User: How can a small binder grip a site made mostly of loops, where aromatic rings and methionines lie among polar side chains and exposed backbone? The target is a glycosidase from Enterobacteriaceae, and the binder is a 75-residue minibinder.

Target sequence: MQQSHSECNLPDVNERGPIAAGLYISGTLPEGYWLMKPERKMHYKGDGIYQLIYSEKAGAVTMQFATMNWNPQFTVTGLELPLNQAKTLKKGGMDKNTKVVIPADGKYVWTIQIGPDKKAIAAMVAPCK

Starting binder: MLSEKELKEIFYEMIDFMKKNNNDAFEDMSEEEKDEIVKKGVAAMTGSLKKKLEFFDKYPQFASDFLELVKKRLQ

Computed backbone of the complex, before any changes:
Amino acid sequence: MQQSHSECNLPDVNERGPIAAGLYISGTLPEGYWLMKPERKMHYKGDGIYQLIYSEKAGAVTMQFATMNWNPQFTVTGLELPLNQAKTLKKGGMDKNTKVVIPADGKYVWTIQIGPDKKAIAAMVAPCK
Amino acid sequence: MLSEKELKEIFYEMIDFMKKNNNDAFEDMSEEEKDEIVKKGVAAMTGSLKKKLEFFDKYPQFASDFLELVKKRLQ
């Protein structure tokens, strides 16, 4: 049986990631707003990497990466995440949202990398074909 | 409709719960900052919808837990 996956992301793995509760993309999103929707749960890819492919609408959003109960939570150092650029992360918090500008409707891949000590390393958002 | 006292209790309960779960958002927060956030939250919840959204944009950590705690207190 062939397992399929998108060219934009790594295949899923049959193991839990270092953040056992799972990570979500939470923000001023068109559906669900800041609430943690199941569709916004990232998928673990191994080696500390979580990814999600999502059909985004053009516009600016403010967001953080977080578990359902915001423990842990992560934001981009500098609070801005340009497309196609890996940016370092820091612990998230109140009044610490990252701004992301989606230039056009389409599919995007969100990536976050968590280190072996469960600290966030980096994140990126990029267009996906 | 929840009273101001009940709203204060909800916000302090949410902050205490997040602190007990080692939520980094509150580890750098002084007691004065915590009290000020509660005051802002109570004011926002008694204000317009716009004020409520402005509060949650700044403090999104409260969004899901607030609804659960309000439901619990209205039973």
């Amino acid at each position: 049986m062939q397992q399929s996956h998108s060219e934009c992301n790594l295949p899923d793995v049959n193991e839990r990631g270092p953040i056992a509760a799972g990570l979500y993309i939470s923000g001023t999103l068109p559906e669900g707003y800041w609430l943690m929707k199941p569709e916004r749960k990232m998928h673990y890819k191994g080696d500390g990497i979580y990814q999600l492919i999502y059909s985004e609408k053009a516009g600016a959003v403010t967001m953080q990466f977080a578990t359902m109960n915001w423990n842990p939570q992560f934001t981009v150092t500098g609070l801005e995440l340009p497309l196609n650029q890996a940016k370092t992360l820091k612990k998230g918090g109140m009044d610490k949202n990252t701004k992301v500008v989606i230039p056009a409707d389409g599919k995007y891949v969100w990536t976050i990398q968590i280190g072996p000590d469960k600290k966030a390393i980096a994140a990126m958002v990029a267009p996906c074909k | 409709m929840l009273s101001e006292k009940e709203l204060k209790e909800i916000f302090y309960e949410m902050i205490d719960f997040m602190k007990k779960n080692n939520n980094d958002a509150f580890e750098d927060m002084s007691e004065e900052e915590k009290d000020e956030i509660v005051k802002k939250g109570v004011a926002a919840m008694t204000g317009s919808l716009k004020k409520k959204l402005e509060f949650f944009d700044k403090y999104p950590q409260f969004a899901s837990d607030f609804l659960e705690l309000v439901k619990k207190r209205l039973q």

Reply: It has to cover the greasy groups while offering hydrogen bonds to the polar atoms it shields from water. The starting binder approaches the target's Tyr33, Trp34, Trp70 and Met94 mainly through helices 3 and 4 and the loop after helix 1. All structures here are modeled, so every effect on binding is a prediction, not a measurement. Each candidate is compared with the parent sequence, meaning the best design so far.

User: Binder Leu53 in helix 3 rests on the target's Tyr33, and binder Pro60 in helix 4 lies against the target's Trp34 and Trp70. What do L53I and P60Y do together?

Reply: Predicted binding is greatly reduced, and the binder cannot be placed reliably. Tyrosine may be too bulky for the proline's spot, but the two mutations cannot be judged separately.

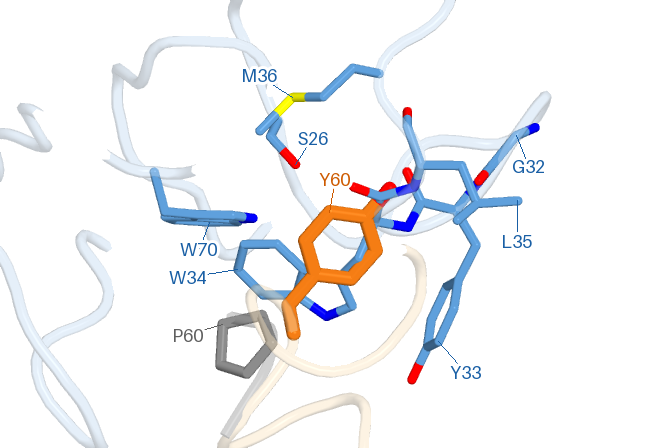
P60Y overlaid on the parent's pose near target Trp34 and Trp70, with the old side chain gray, the new one orange and target residues blue. Throughout, dashed lines are the polar contacts of just the one model drawn; the text goes by what most predictions agree on, which may be fewer bonds.

User: What about S64Q? Binder Ser64, in helix 4, only grazes the target's Leu35 and Met68.

Reply: This candidate comes out ahead in the prediction and becomes the parent sequence. The glutamine lies against target Leu35 and hydrogen-bonds to the backbone of Met36, probably spanning a gap that serine cannot.

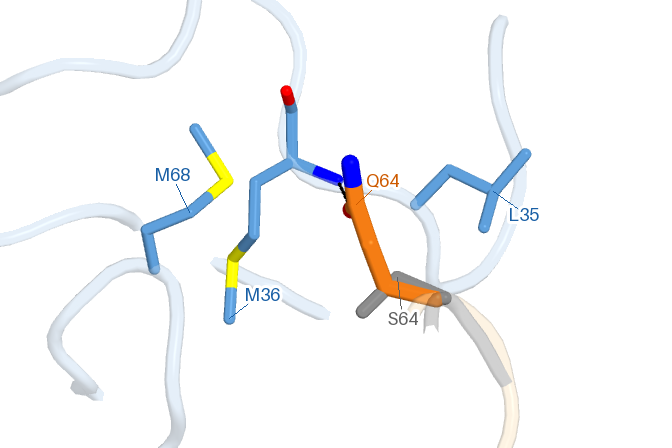
S64Q beside target Leu35, Met36 and Met68.

User: The binder's loop residue Ala25 touches target Gly93 and Met94. Its Asp57, in helix 3, hydrogen-bonds to target Tyr33 and Trp34 and, through its backbone, to Asn97. How does A25S with D57W fare?

Reply: The pair is expected to hurt badly, and no dependable bound arrangement emerges. Replacing a small hydrogen-bond acceptor with a large indole is a plausible cause, though A25S may contribute.

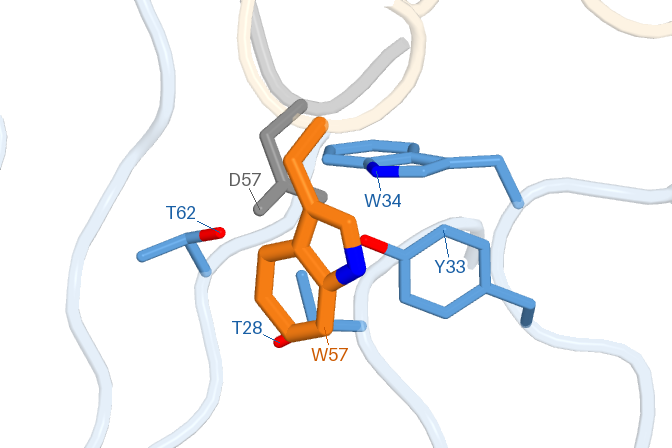
D57W overlaid on the parent's pose, near target Tyr33 and Trp34.

User: And D57E alone, at that same partner of the target's Tyr33 and Trp34?

Reply: It falls far behind in the prediction, again without a trustworthy pose. The charge is the same, so geometry is the likely issue: an extra methylene may push the carboxylate past the tyrosine hydroxyl and indole NH.

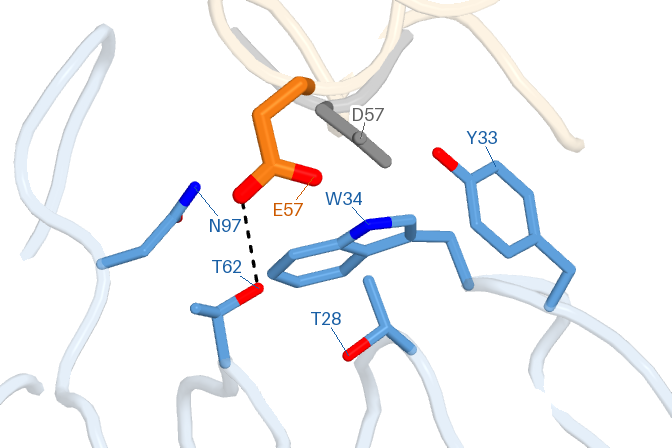
D57E with target Tyr33, Trp34 and Asn97.

User: What does L53R do, where the binder's leucine leans on target Tyr33?

Reply: Predicted binding is greatly improved, and the mutation joins the parent sequence. Arginine keeps the contact, and binder Asp57 now also presses against that tyrosine. A cationic side chain can suit an aromatic face and might steady the nearby aspartate, though both ideas are inferences.

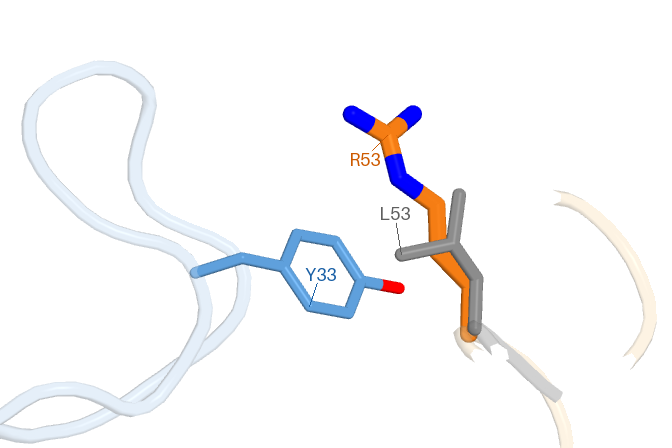
L53R next to target Tyr33.

User: How about P60K, replacing the proline that sits against target Trp34 and Trp70?

Reply: It is expected to reduce affinity sharply. Lysine still touches both rings and adds hydrogen bonds to target Asn97 and the Met94 backbone. However, binder Lys58 loses its backbone bond to target Asp95, and binder Met29 and Ile37 leave target Met94. Compact, rigid proline probably maintains a shape that the neighboring contacts need.

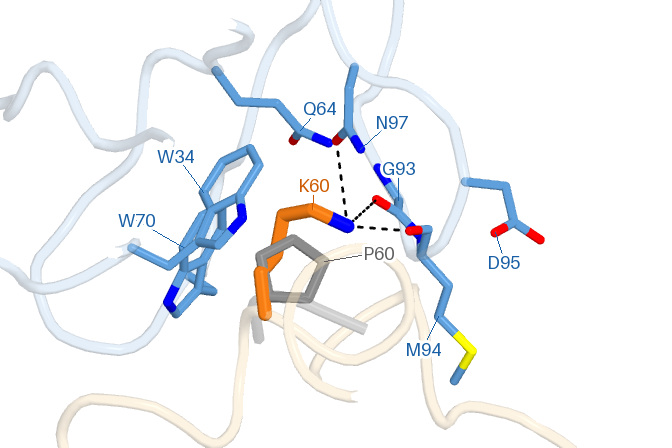
P60K among target Trp34, Trp70, Met94 and Asn97.

User: Binder Asn21, in helix 1, bonds through its backbone to target Asn71, and binder Ala25 touches target Met94. What happens with N21Q and A25D?

Reply: Together they are expected to enhance affinity, and both are carried forward. The aspartate stays against target Met94 and hydrogen-bonds to its backbone, while the glutamine only brushes target Asn69 and Asn71. Binder Gln61 trades its bond to target Gly93 for simple contact, and binder Met29 and Ile37 lose touch with the target methionine. The new backbone bond may outweigh those losses, but neither mutation is tested alone.

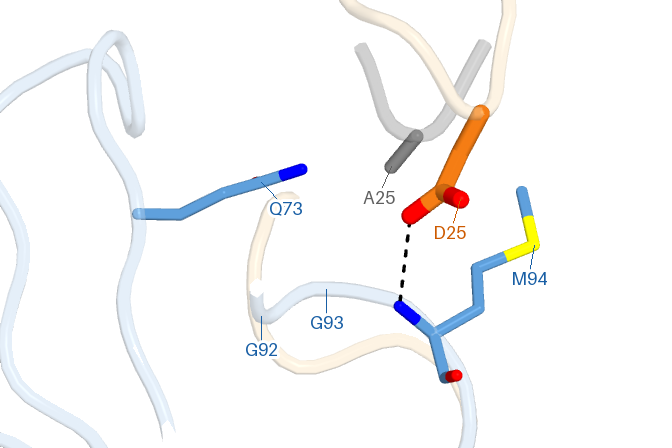
A25D near target Gln73, Gly93 and Met94.

User: Binder Gln61, in helix 4, now lies against target Trp70 and Gly93. What is the effect of Q61W?

Reply: Predicted binding is reduced. Tryptophan keeps those contacts, reaches target Met94 and hydrogen-bonds to target Gln73, but binder Phe26 loses its hold on the methionine. The large ring may crowd its neighbor out.

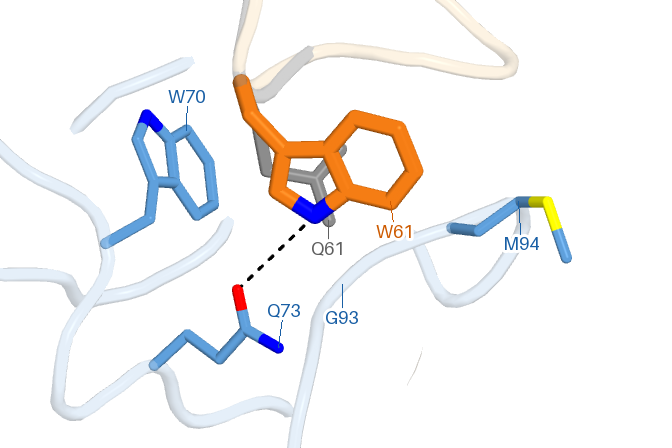
Q61W with target Trp70, Gln73, Gly93 and Met94.

User: And F56I? Binder Phe56, in helix 3, hardly reaches target Trp34.

Reply: That candidate comes out behind in the prediction. Isoleucine contacts target Tyr33 and Trp34, yet hydrogen bonds disappear between binder Asn23 and target Gln73 and between binder Gln64 and target Met36. Closer local packing may come at the cost of shifting the rest of the binder.

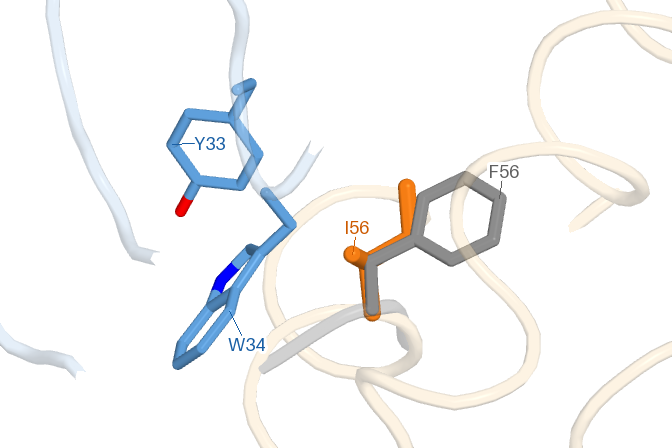
F56I beside target Tyr33 and Trp34.

User: In the binder's loop, Asp24 lies along target Lys91 and forms a salt bridge with it. What does D24S do?

Reply: Predicted binding is essentially unchanged, so the parent sequence keeps aspartate. Serine still touches the lysine and hydrogen-bonds to it, which apparently makes up for the salt bridge.

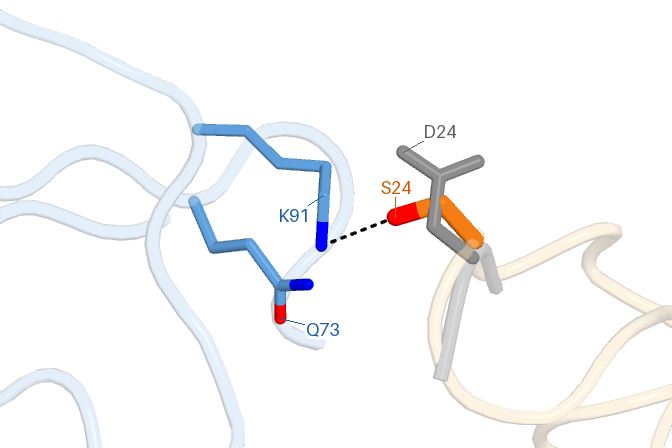
D24S near target Gln73 and Lys91.

User: What about D24N, at that same salt bridge to target Lys91?

Reply: This mutation is expected to hurt. Asparagine touches the lysine without a polar bond, and binder Asn23 loses its bond to target Gln73. Taken with serine, this suggests that a well-placed polar partner matters more here than charge itself.

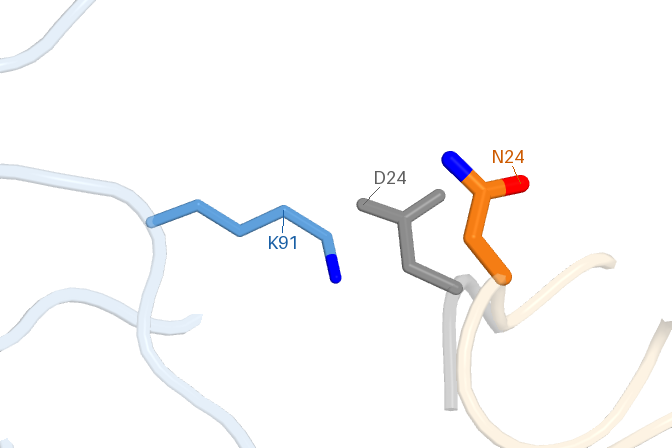
D24N beside target Lys91.

User: Binder Asp25 bonds to the backbone of target Met94, while binder Phe56 skims target Trp34. How do D25E and F56G fare together?

Reply: They come out far behind in the prediction, with no reliable placement on the target. Glutamate may overshoot the backbone, glycine may destabilize helix 3, or both.

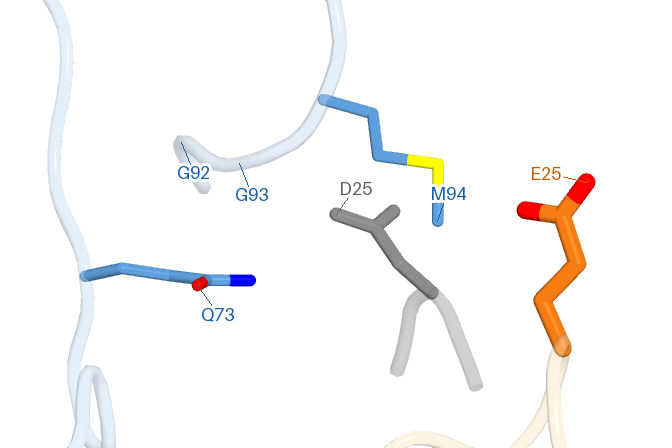
D25E overlaid on the parent's pose, near target Gly93 and Met94.

User: What if Q61G removes the side chain lying on target Trp70 and Gly93?

Reply: Predicted binding is strongly reduced. Glycine scarcely reaches the tryptophan, binder Asn23 loses its bond to target Gln73, and binder Phe26 comes off target Met94. The missing bulk and a more flexible helix probably loosen this whole region.

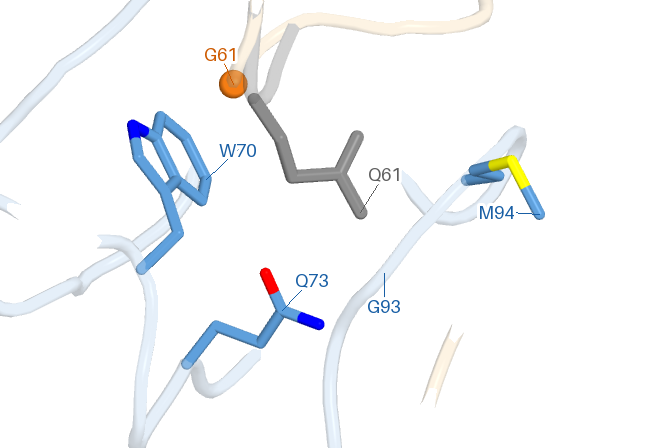
Q61G with target Trp70, Gln73, Gly93 and Met94.

User: Binder Arg53 rests on target Tyr33. What does R53L do in the current parent sequence?

Reply: The reversal is expected to reduce affinity greatly. Leucine still meets the tyrosine, but binder Asp57 no longer packs against that ring, and binder Asn23 loses its bond to target Gln73. This mirrors L53R and suggests that arginine supplies more than a greasy contact.

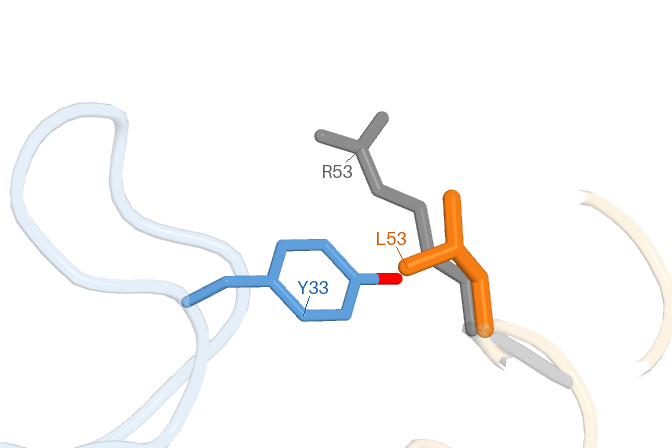
R53L next to target Tyr33.

User: What about R53K with Q61E, changing the arginine on target Tyr33 and the glutamine on target Trp70 and Gly93?

Reply: In the prediction, this pair comes out behind. Lysine stays on the tyrosine, while glutamate contacts target Trp70 and Met94 and hydrogen-bonds to Gln73 and the Met94 backbone. Partly burying a charge near binder Asp25 might cost more than those bonds return, but the contacts alone do not explain the result.

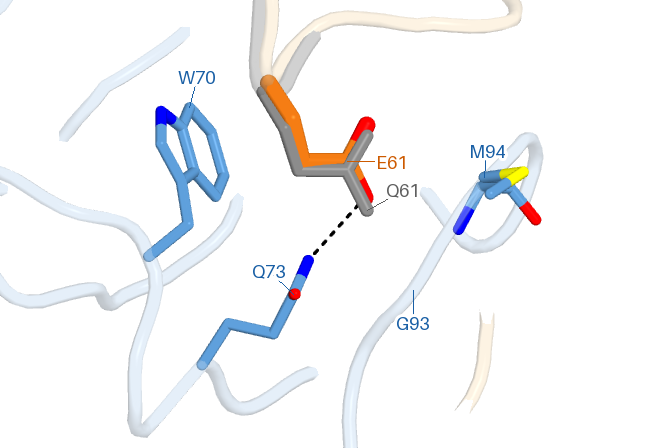
Q61E among target Trp70, Gln73 and Met94.

User: The binder's loop residue Phe26 covers target Met94, and its Gln64 bonds to the backbone of target Met36. What comes of F26M with Q64D?

Reply: They are expected to hurt considerably. The new methionine makes only glancing contact with target Met94. Aspartate keeps the backbone bond and touches target Leu35 and Met36, while binder Asn23 loses its bond to target Gln73. Either the lost aromatic cover or a charge beside greasy residues could be responsible.

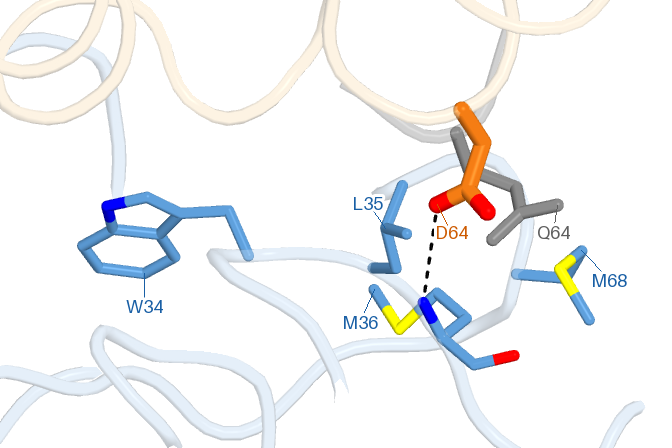
Q64D near target Leu35, Met36 and Met68.

User: And R53K with Q61H, again at the contacts with target Tyr33 and with target Trp70 and Gly93?

Reply: Predicted binding is about the same, and the parent sequence stands. Lysine holds the tyrosine contact, while histidine touches target Trp70, Gly93 and Met94 and hydrogen-bonds to Gln73. Since this candidate differs from the earlier lysine one only at position 61, histidine appears to suit that spot better than glutamate.

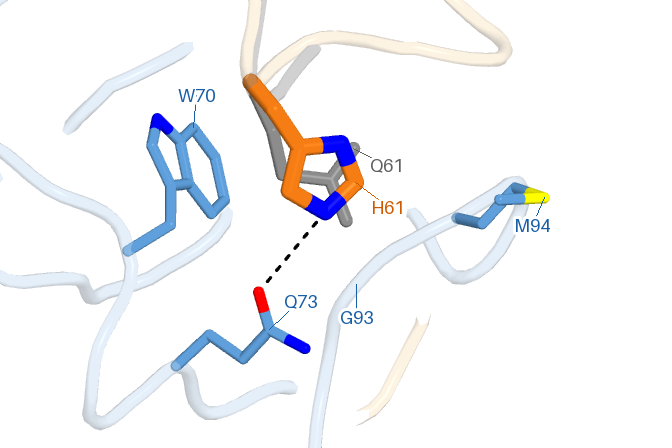
Q61H with target Trp70, Gln73, Gly93 and Met94.

User: Which design is best overall?

Reply: The one carrying N21Q, A25D, L53R and S64Q. It comes out far ahead of the start in the prediction, and its interface is modeled with confidence.

Final binder: MLSEKELKEIFYEMIDFMKKQNNDDFEDMSEEEKDEIVKKGVAAMTGSLKKKREFFDKYPQFAQDFLELVKKRLQ

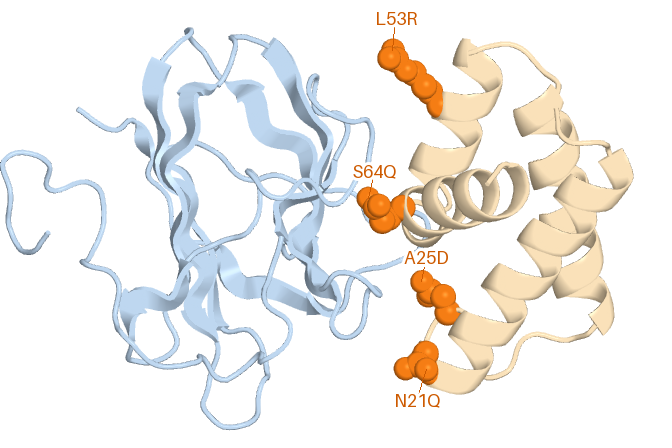
The whole final complex, with the target pale blue, the binder pale orange and side chains that differ from the start as orange spheres.

User: What does this target want from a binder?

Reply: Around the target's Tyr33, Trp34 and Trp70, the predictions favor a precise fit: aspartate at binder position 57 to accept hydrogen bonds, proline at 60 against the tryptophans, and arginine at 53 on the tyrosine, with lysine a possible substitute. Position 61 does best with a medium-sized, neutral polar side chain, either glutamine or perhaps histidine.

Along the target's stretch from Lys91 to Asp95, they favor aspartate or serine at binder position 24 for the lysine. The best design also uses Asp25, introduced alongside Gln21, to engage the backbone of target Met94, while binder Phe26 and Tyr59 cover that methionine. Binder Asn23 bonds to target Trp70 and Gln73, and binder Lys58 pairs backbones with target Asp95. Elsewhere, glutamine at binder position 64 has the reach for the backbone of target Met36.

The predictions argue against lengthening the acid at binder position 57, replacing the proline at 60, or using leucine at 53, isoleucine at 56, asparagine at 24, or glycine, tryptophan or glutamate at 61. They also warn against judging a mutation by its own new contacts, since several candidates gain locally while losing interactions elsewhere.